A hollow lined with aromatic and aliphatic side chains, ringed by arginines, lysines and acidic residues, asks two things of a binder: fit the greasy interior and cope with the charged rim. This one belongs to a bacterial peptidyl-prolyl cis-trans isomerase, and the starting design is a 66-residue helical minibinder. Nothing here has been measured, and all structures and effects on binding are a model's predictions.

Target sequence: MVSFSCQFIGTLMYRNYRFFVFLSLLFFQNLALADQTDTPLTGKEYLKQNAEREGVIVTRSGLQYEILQSGDGATPRRRDRVVAHYRGTFIDGKEFDSSFKRNKPLEFRTDQVIKGWGEALMLMKEGDKWRLHIPYKLGYGKDGYGPIPPKSVLIFEVELLEVKR

Starting binder: MKKEKREYYAEKIEEYWEENKNTIEALFLYYYFKKLYKKSKDGDEDDLEEMKKILEEFEDYIKALQ

Modelled complex:
């Protein structure tokens, strides 16, 4: 009775070896594809692909944005003070900062920010929420700055809460 | 004396920056300060006053983190 079990198991393992090797190869192929999909695009490649997405608007400067929520309030002028919430990520999806984790919106002048933010804010209305995709030339440049690496594309969700006069 | 104020403000912003450089609020204030410092002229009272205001905003931000 025990010998039946041993012989049957041995035969089954031998015939299924090719099946298990095939499944293992498919599993490794899926892992390799997952690694490739986790490999970050270059900033230039990201912006090229992002510009083709429905709802993305590309301005003359190369700023790309999409409207997530529309308000009907005032539009900031140059040097106006504004209050905004934001979430910032790199193109790989990693968050580098958020005003939400401090539960405190940012108050600032529209000319005290990077070029991409300044341009976007003067197009937005109070109550708007936009997603900005900022080329490095409108951010911190080819060399980066502080914790921002060289040639960083910066992605911001920006909610314009208030325009102060 | 005005040159001493300008350098004192620059020393303070570097101190605040070193302790807080991981946020966009700190980065915006620091970057704007450095641009102003680079273009400022010794004796320009408007630039010195703006630098002081940036330091006060940075200090307020730091207090809000506590």
């Amino acid at each position: 009775m025990v010998s039946f079990s041993c012989q049957f198991i041995g035969t089954l393992m031998y015939r299924n070896y090719r099946f298990f090797v095939f499944l293992s190869l498919l599993f490794f192929q899926n892992l390799a594809l997952a690694d490739q999909t986790d490999t970050p695009l270059t900033g230039k490649e990201y912006l090229k692909q992002n510009a083709e997405r429905e709802g993305v608007i590309v301005t003359r400067s190369g700023l790309q944005y999409e409207i997530l929520q529309s308000g009907d309030g005032a539009t900031p002028r140059r040097r106006d003070r504004v209050v905004a919430h934001y979430r910032g990520t790199f193109i790989d999806g990693k968050e580098f900062d958020s005003s939400f984790k401090r539960n405190k919106p940012l108050e600032f002048r529209t000319d005290q920010v990077i070029k991409g933010w300044g341009e976007a804010l003067m197009l937005m209305k109070e109550g708007d929420k936009w997603r900005l995709h900022i080329p490095y030339k409108l951010g911190y440049g080819k060399d980066g700055y502080g914790p921002i690496p060289p040639k960083s594309v910066l992605i911001f969700e920006v909610e314009l809460l208030e325009v102060k006069r | 004396m005005k040159k001493e104020k300008r350098e004192y403000y620059a020393e303070k912003i570097e101190e605040y920056w070193e302790e807080n450089k991981n946020t966009i609020e700190a980065l915006f204030l620091y970057y704007y300060f450095k641009k102003l410092y680079k273009k400022s002229k010794d004796g320009d009272e408007d630039d010195l006053e703006e630098m002081k205001k940036i330091l006060e905003e940075f200090e307020d931000y730091i207090k809000a983190l506590q």

Each candidate mutates the running best, initially the starting binder. Residues discussed with numbers up to 66 are the binder's, and all higher numbers are the target's.

## Candidate 1: Along helix 2

Problem: Binder I24 touches target Y86, F96, D97 and F156, while F28 meets L106, V113, I114 and W117. Y31 lies against Y140 and Y145, and Y32 against Q112. What do I24F, F28L, Y31V and Y32S do together?

Solution: The modelled interaction gets weaker, so the starting design stays. The candidate cannot be placed reliably. Shrinking three aromatic side chains may cost more packing than one new ring supplies.

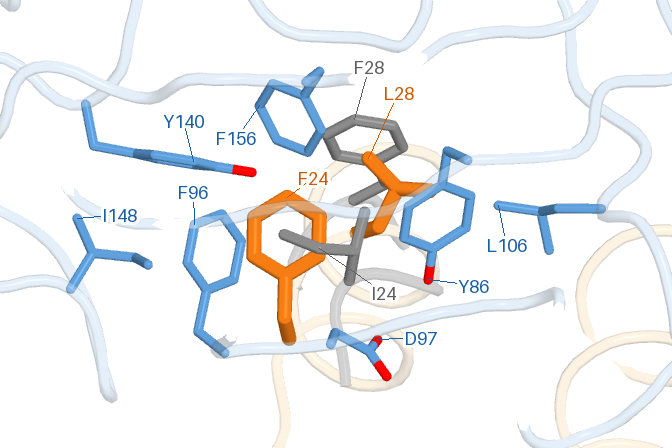
I24F and F28L near target Y86, F96, L106 and F156, with old side chains gray, new ones orange and target residues blue. The close-ups each come from a single predicted structure, whose polar contacts are dashed; the description keeps to bonds found in a majority of the models.

## Candidate 2: Across three helices

Problem: I24 sits among the target's aromatic rings, A64 touches K104, and E15 and F33 have no steady partner. How does the combination E15K, I24L, F33Y and A64S fare?

Solution: Predicted binding is about the same, and the mutations are dropped. L24 gains W117 but loses F96, and S64 hydrogen-bonds to K104. These changes may be minor, or they may cancel.

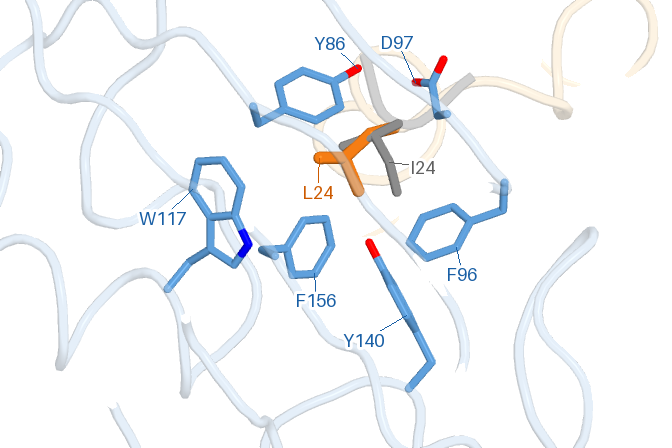
I24L beside target Y86, F96, W117 and F156.

## Candidate 3: A loop serine

Problem: S40 makes no lasting contact with the target. Does S40N matter?

Solution: The calculation is essentially indifferent, so serine stays. N40 finds no partner either, which probably explains why this exchange of small polar residues does so little.

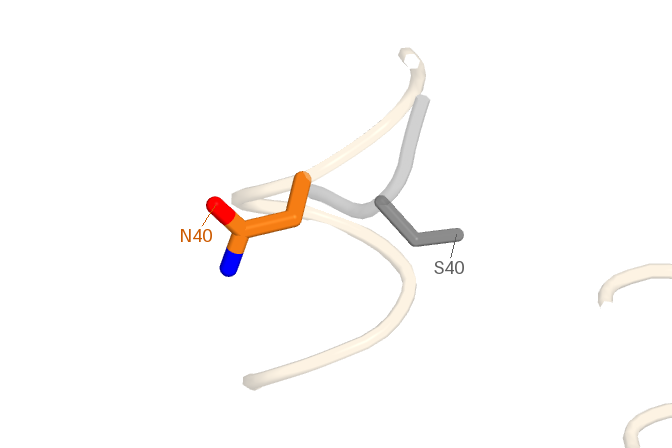
S40N, with no target residue close enough to be drawn.

## Candidate 4: A glutamate and an alanine

Problem: E25 forms a salt bridge with target R102 and touches L106, while A64 rests against K104. What follows from E25M and A64S?

Solution: This is a better predicted binder and becomes the running best. M25 lies against L106 and F108, and S64 makes a backbone hydrogen bond with K104. Elsewhere, E57 bonds to Q112 and K34 reaches Y145, although I24 loses F96, F28 loses L106, and E50 nears the like-charged D111.

Methionine's flexible, nonpolar chain plausibly suits this patch better than a carboxylate, but neither mutation is tested alone.

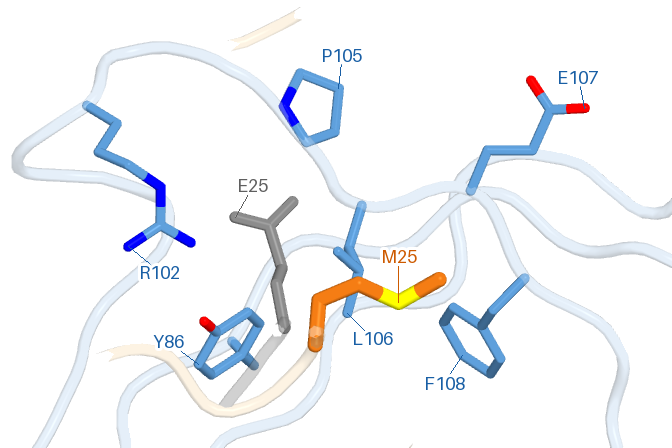
E25M near target R102, L106 and F108.

## Candidate 5: Beside target Q112

Problem: L29 only grazes target Q112, and Y32 leans on it. What if L29F adds one ring while Y32I removes another?

Solution: The pair is strongly disfavored by the calculation and is discarded. With no dependable bound structure, the cause is uncertain. Phenylalanine might crowd the rim, or isoleucine might lack tyrosine's reach and polar tip.

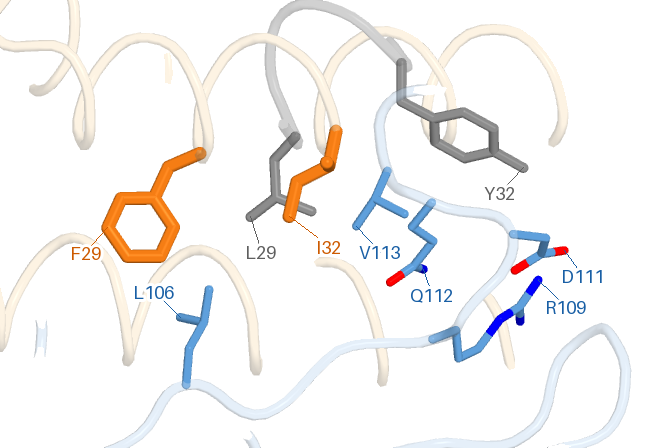
Y32I and L29F near target R109, D111 and Q112.

## Candidate 6: A leucine and a tyrosine

Problem: L27 nestles among target Y140, Y145 and I148, and Y32 contacts Q112. How do L27F and Y32T change things?

Solution: They give a poorer predicted binder, leaving the running best in place. The model settles on no clear arrangement. Extra bulk at 27 is one suspect, and threonine, short and unfavorable in helices, is another.

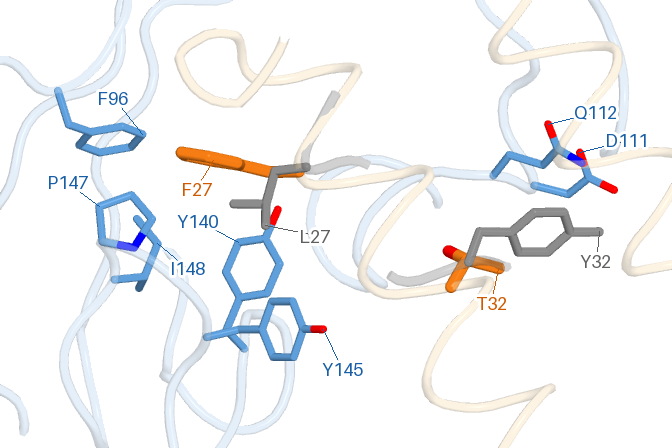
L27F and Y32T with target Q112, Y140, Y145 and I148.

## Candidate 7: Moving a methyl group

Problem: I24 now touches target Y86, D97 and F156, with a backbone hydrogen bond to D97. What does I24L do alone?

Solution: The modelled interaction gets stronger, and L24 joins the running best. It keeps Y86, F156 and the hydrogen bond while reaching W117. Elsewhere, binder W17 gains G146 and K34 loses Y145.

Leucine branches farther from the backbone than isoleucine, which may fit this pocket better. Candidate 2 makes the same W117 contact without a net gain, so the benefit seems to depend on the surrounding sequence.

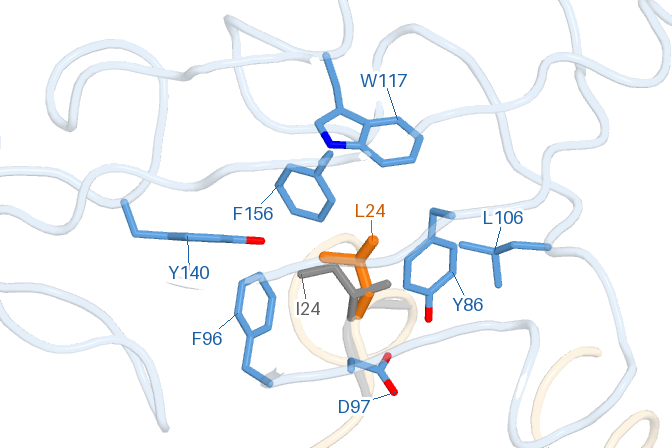
I24L among target Y86, D97, W117 and F156.

## Candidate 8: Two leucines

Problem: L24 contacts target Y86, W117 and F156, while L27 now touches P147 and I148. What happens with L24H and L27A?

Solution: Predicted binding becomes much weaker, and both leucines stay. No trustworthy placement emerges. Histidine probably puts polar atoms in a greasy pocket, while alanine removes most of a packing side chain.

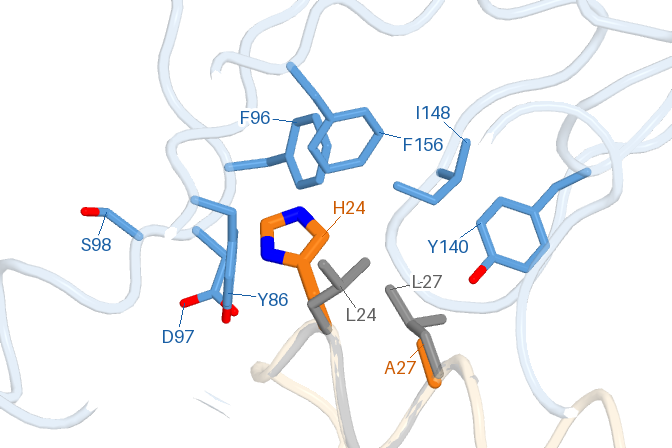
L24H and L27A, laid onto the earlier design's pose, near target Y86, F96, I148 and F156.

## Candidate 9: Helix 1 and beyond

Problem: W17 rests on target G146 and P147, whereas N20, A26 and G43 have no steady contacts. What comes of W17I, N20F, A26G and G43F?

Solution: The set is strongly favored by the calculation, and all four mutations are carried forward. I17 meets Y145, while the other three still lack a target partner. Binder K21 also reaches Y145, and L27 gains F96 and a backbone hydrogen bond with Y140. Y31 gives up Y140 and Y145.

The binder appears to settle differently against this part of the target, but no single mutation can take the credit.

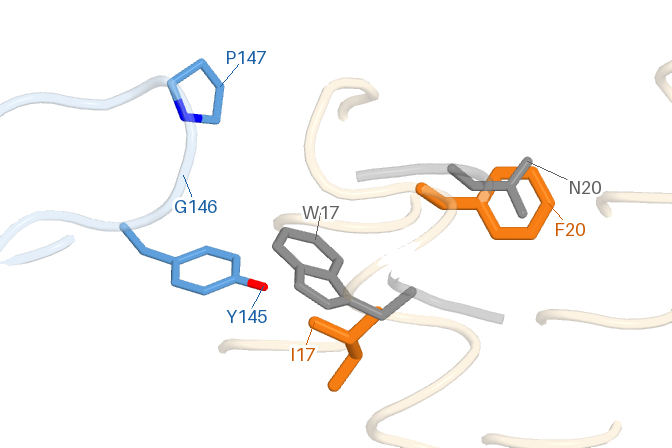
W17I and N20F near target Y145, G146 and P147.

## Candidate 10: Around the edge

Problem: E50 forms salt bridges with target R79 and R109. K21 lies against Y145, which E18 only brushes, and L65 grazes R102. What is the effect of E18D, K21R, E50A and L65M?

Solution: The result is a far poorer predicted binder and is not kept. D18, A50 and M65 hold no steady contacts, R21 merely skims the Y145 loop, and Y32 loses a hydrogen bond to R109. The missing salt bridges and looser contact at 21 are both plausible causes.

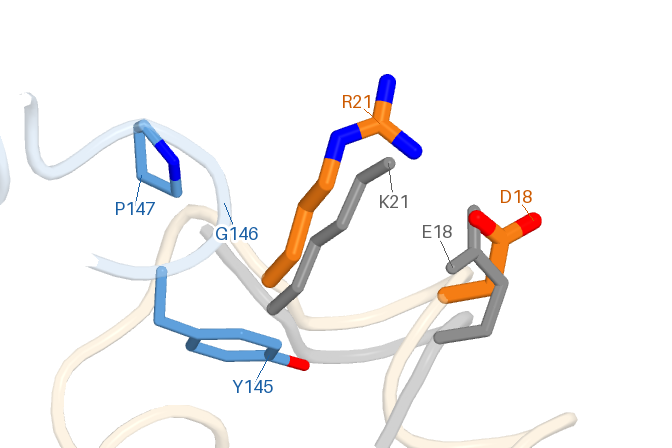
K21R and E18D beside target Y145, G146 and P147.

## Candidate 11: Two helix 1 positions

Problem: E18 has only a glancing contact with target Y145, and F20 has no regular partner. Do E18K and F20Q make a difference?

Solution: The modelled interaction weakens, so the running best stands. Neither new residue steadily touches the target, and the contacts do not explain the loss.

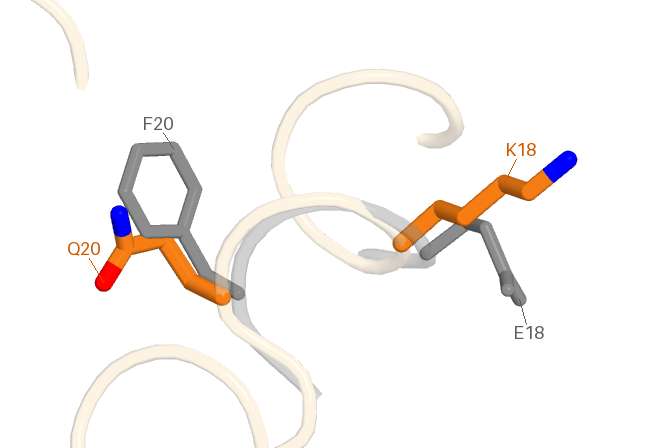
E18K and F20Q, with no target residue near enough to be drawn.

## Candidate 12: A charge on helix 3

Problem: K53 sits close to target R79 and R109, all of them positive. What does reversing its charge with K53E do?

Solution: Predicted binding hardly moves, and the mutation is not adopted. E53 does form a salt bridge with R109. An exposed ion pair competes with water, which may leave little net benefit.

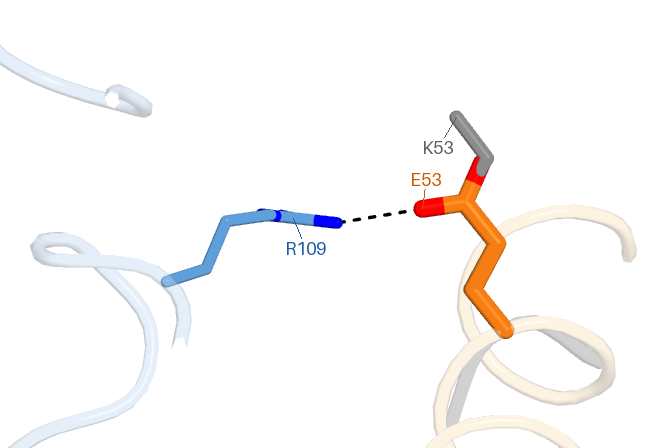
K53E next to target R109.

## Candidate 13: Two tyrosines

Problem: Y30 lies against target Y140 and Y145. Y32 hydrogen-bonds to R109 and touches D111 and Q112. How do Y30L and Y32S compare?

Solution: The calculation heavily disfavors them, and the tyrosines remain. L30 retains only Y145, and S32 trades tyrosine's contacts for a hydrogen bond to the Q112 backbone. K21 and L27 also lose Y145. The smaller side chains probably cannot span the same surface.

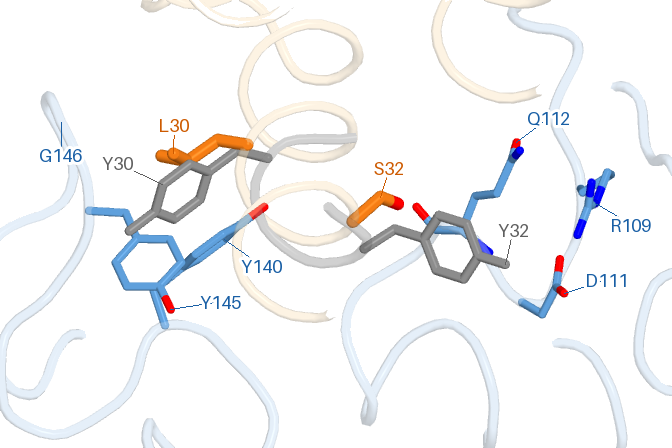
Y32S and Y30L with target R109, Q112, Y140 and Y145.

## Candidate 14: Redistributing charge

Problem: L27 contacts target F96, Y140, Y145 and I148, L29 touches Q112, and Y31 covers V113 and I114. E50 pairs with R79 and R109. Where do L27V, L29K, Y31D and E50W lead?

Solution: The modelled interaction gets much weaker, and the set is rejected. The binder's position is too uncertain to read contacts from. Likely liabilities include aspartate on a nonpolar patch and a more positive binder surface facing arginines.

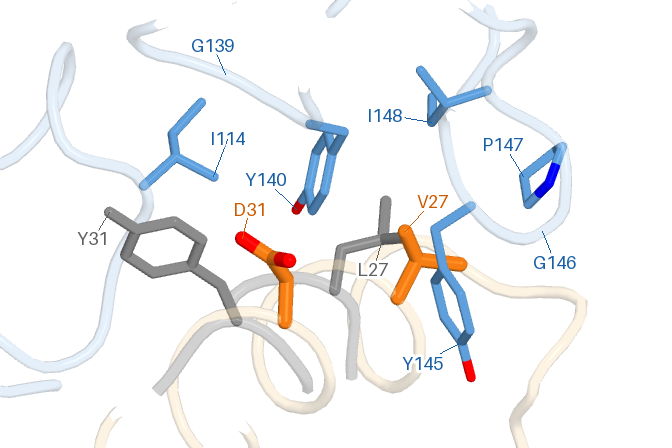
L27V and Y31D near target I114, Y140, Y145 and I148.

## Candidate 15: A charge in the loop

Problem: K21 rests against target Y145. What does K21E do by itself?

Solution: It makes a far poorer predicted binder, so lysine stays. E21 only brushes Y145, G146 and P147, and distant S64 loses its bond to K104, although F28 gains I114 and Y31 gains Y140.

Lysine's long chain and positive tip may suit the tyrosine ring. Arginine also makes poor contact in candidate 10, hinting that shape matters alongside charge.

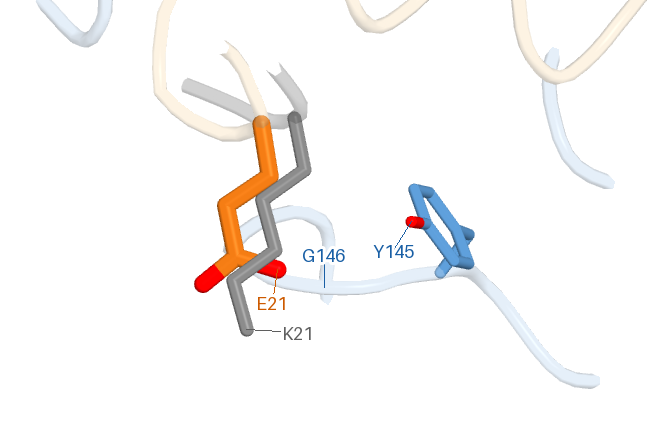
K21E beside target Y145 and G146.

## Candidate 16: An asparagine and a tyrosine

Problem: N22 lightly touches target F96, D97 and P147, while Y31 sits on V113 and I114. What results from N22K and Y31M?

Solution: Predicted binding falls sharply, and neither mutation is kept. K22 just grazes D97, and M31 shifts to Y140. Despite some new contacts elsewhere, L27 loses F96 and Y30 loses Y140. Either mutation could be disturbing how helix 2 sits.

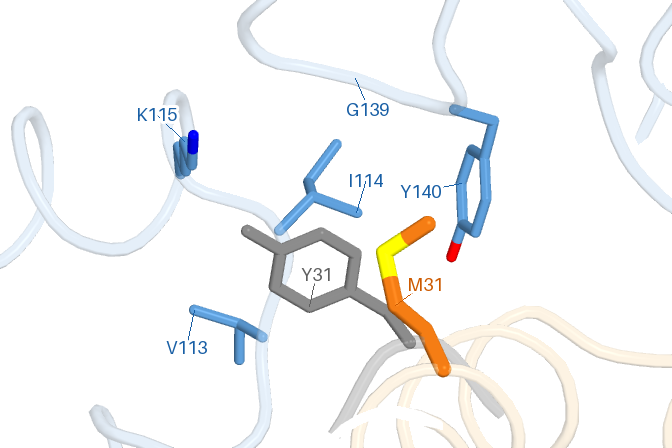
Y31M near target V113, I114 and Y140.

## What this target wants

The overall best is candidate 9, a far better predicted binder than the start, with a confidently modelled interface. It carries W17I, N20F, I24L, E25M, A26G, G43F and A64S.

Final binder: MKKEKREYYAEKIEEYIEEFKNTLMGLFLYYYFKKLYKKSKDFDEDDLEEMKKILEEFEDYIKSLQ

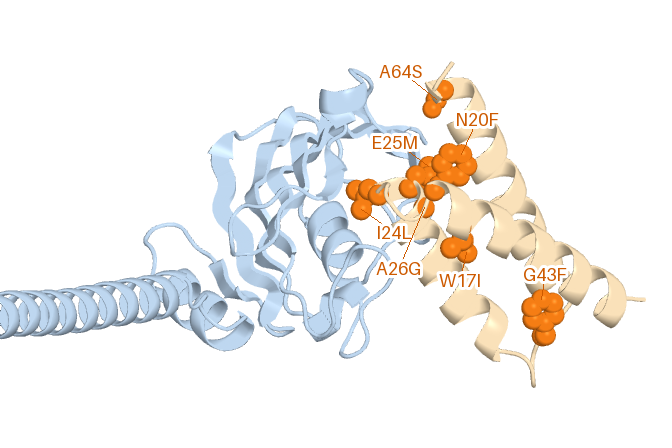
The final complex, with the target pale blue, the binder pale orange and side chains that differ from the start as orange spheres.

The predictions favor a hydrophobic face on helix 2. Leucine at 24 fits among target Y86, W117 and F156, methionine at 25 covers L106, leucine at 27 meets F96, Y140, Y145 and I148, and phenylalanine at 28 contacts F108, V113 and W117. Backbone hydrogen bonds with D97 and Y140 accompany this packing, and tyrosines at 30, 31 and 32 extend it toward the rim.

Around that core, the favored design places I17 and K21 against target Y145, acidic E50 and E57 opposite arginines, and S64 beside K104. The clearest preferences, each isolated by a single mutation, are leucine over isoleucine at 24 and lysine over glutamate at 21. The rest are inferred from contacts and grouped mutations.

The calculations argue against polar residues in the pocket, resizing L27, replacing the three tyrosines or putting an acid at 21. Nor do they reward every salt bridge: adding one at 53 changes little, and the design improves in a step that gives one up at 25.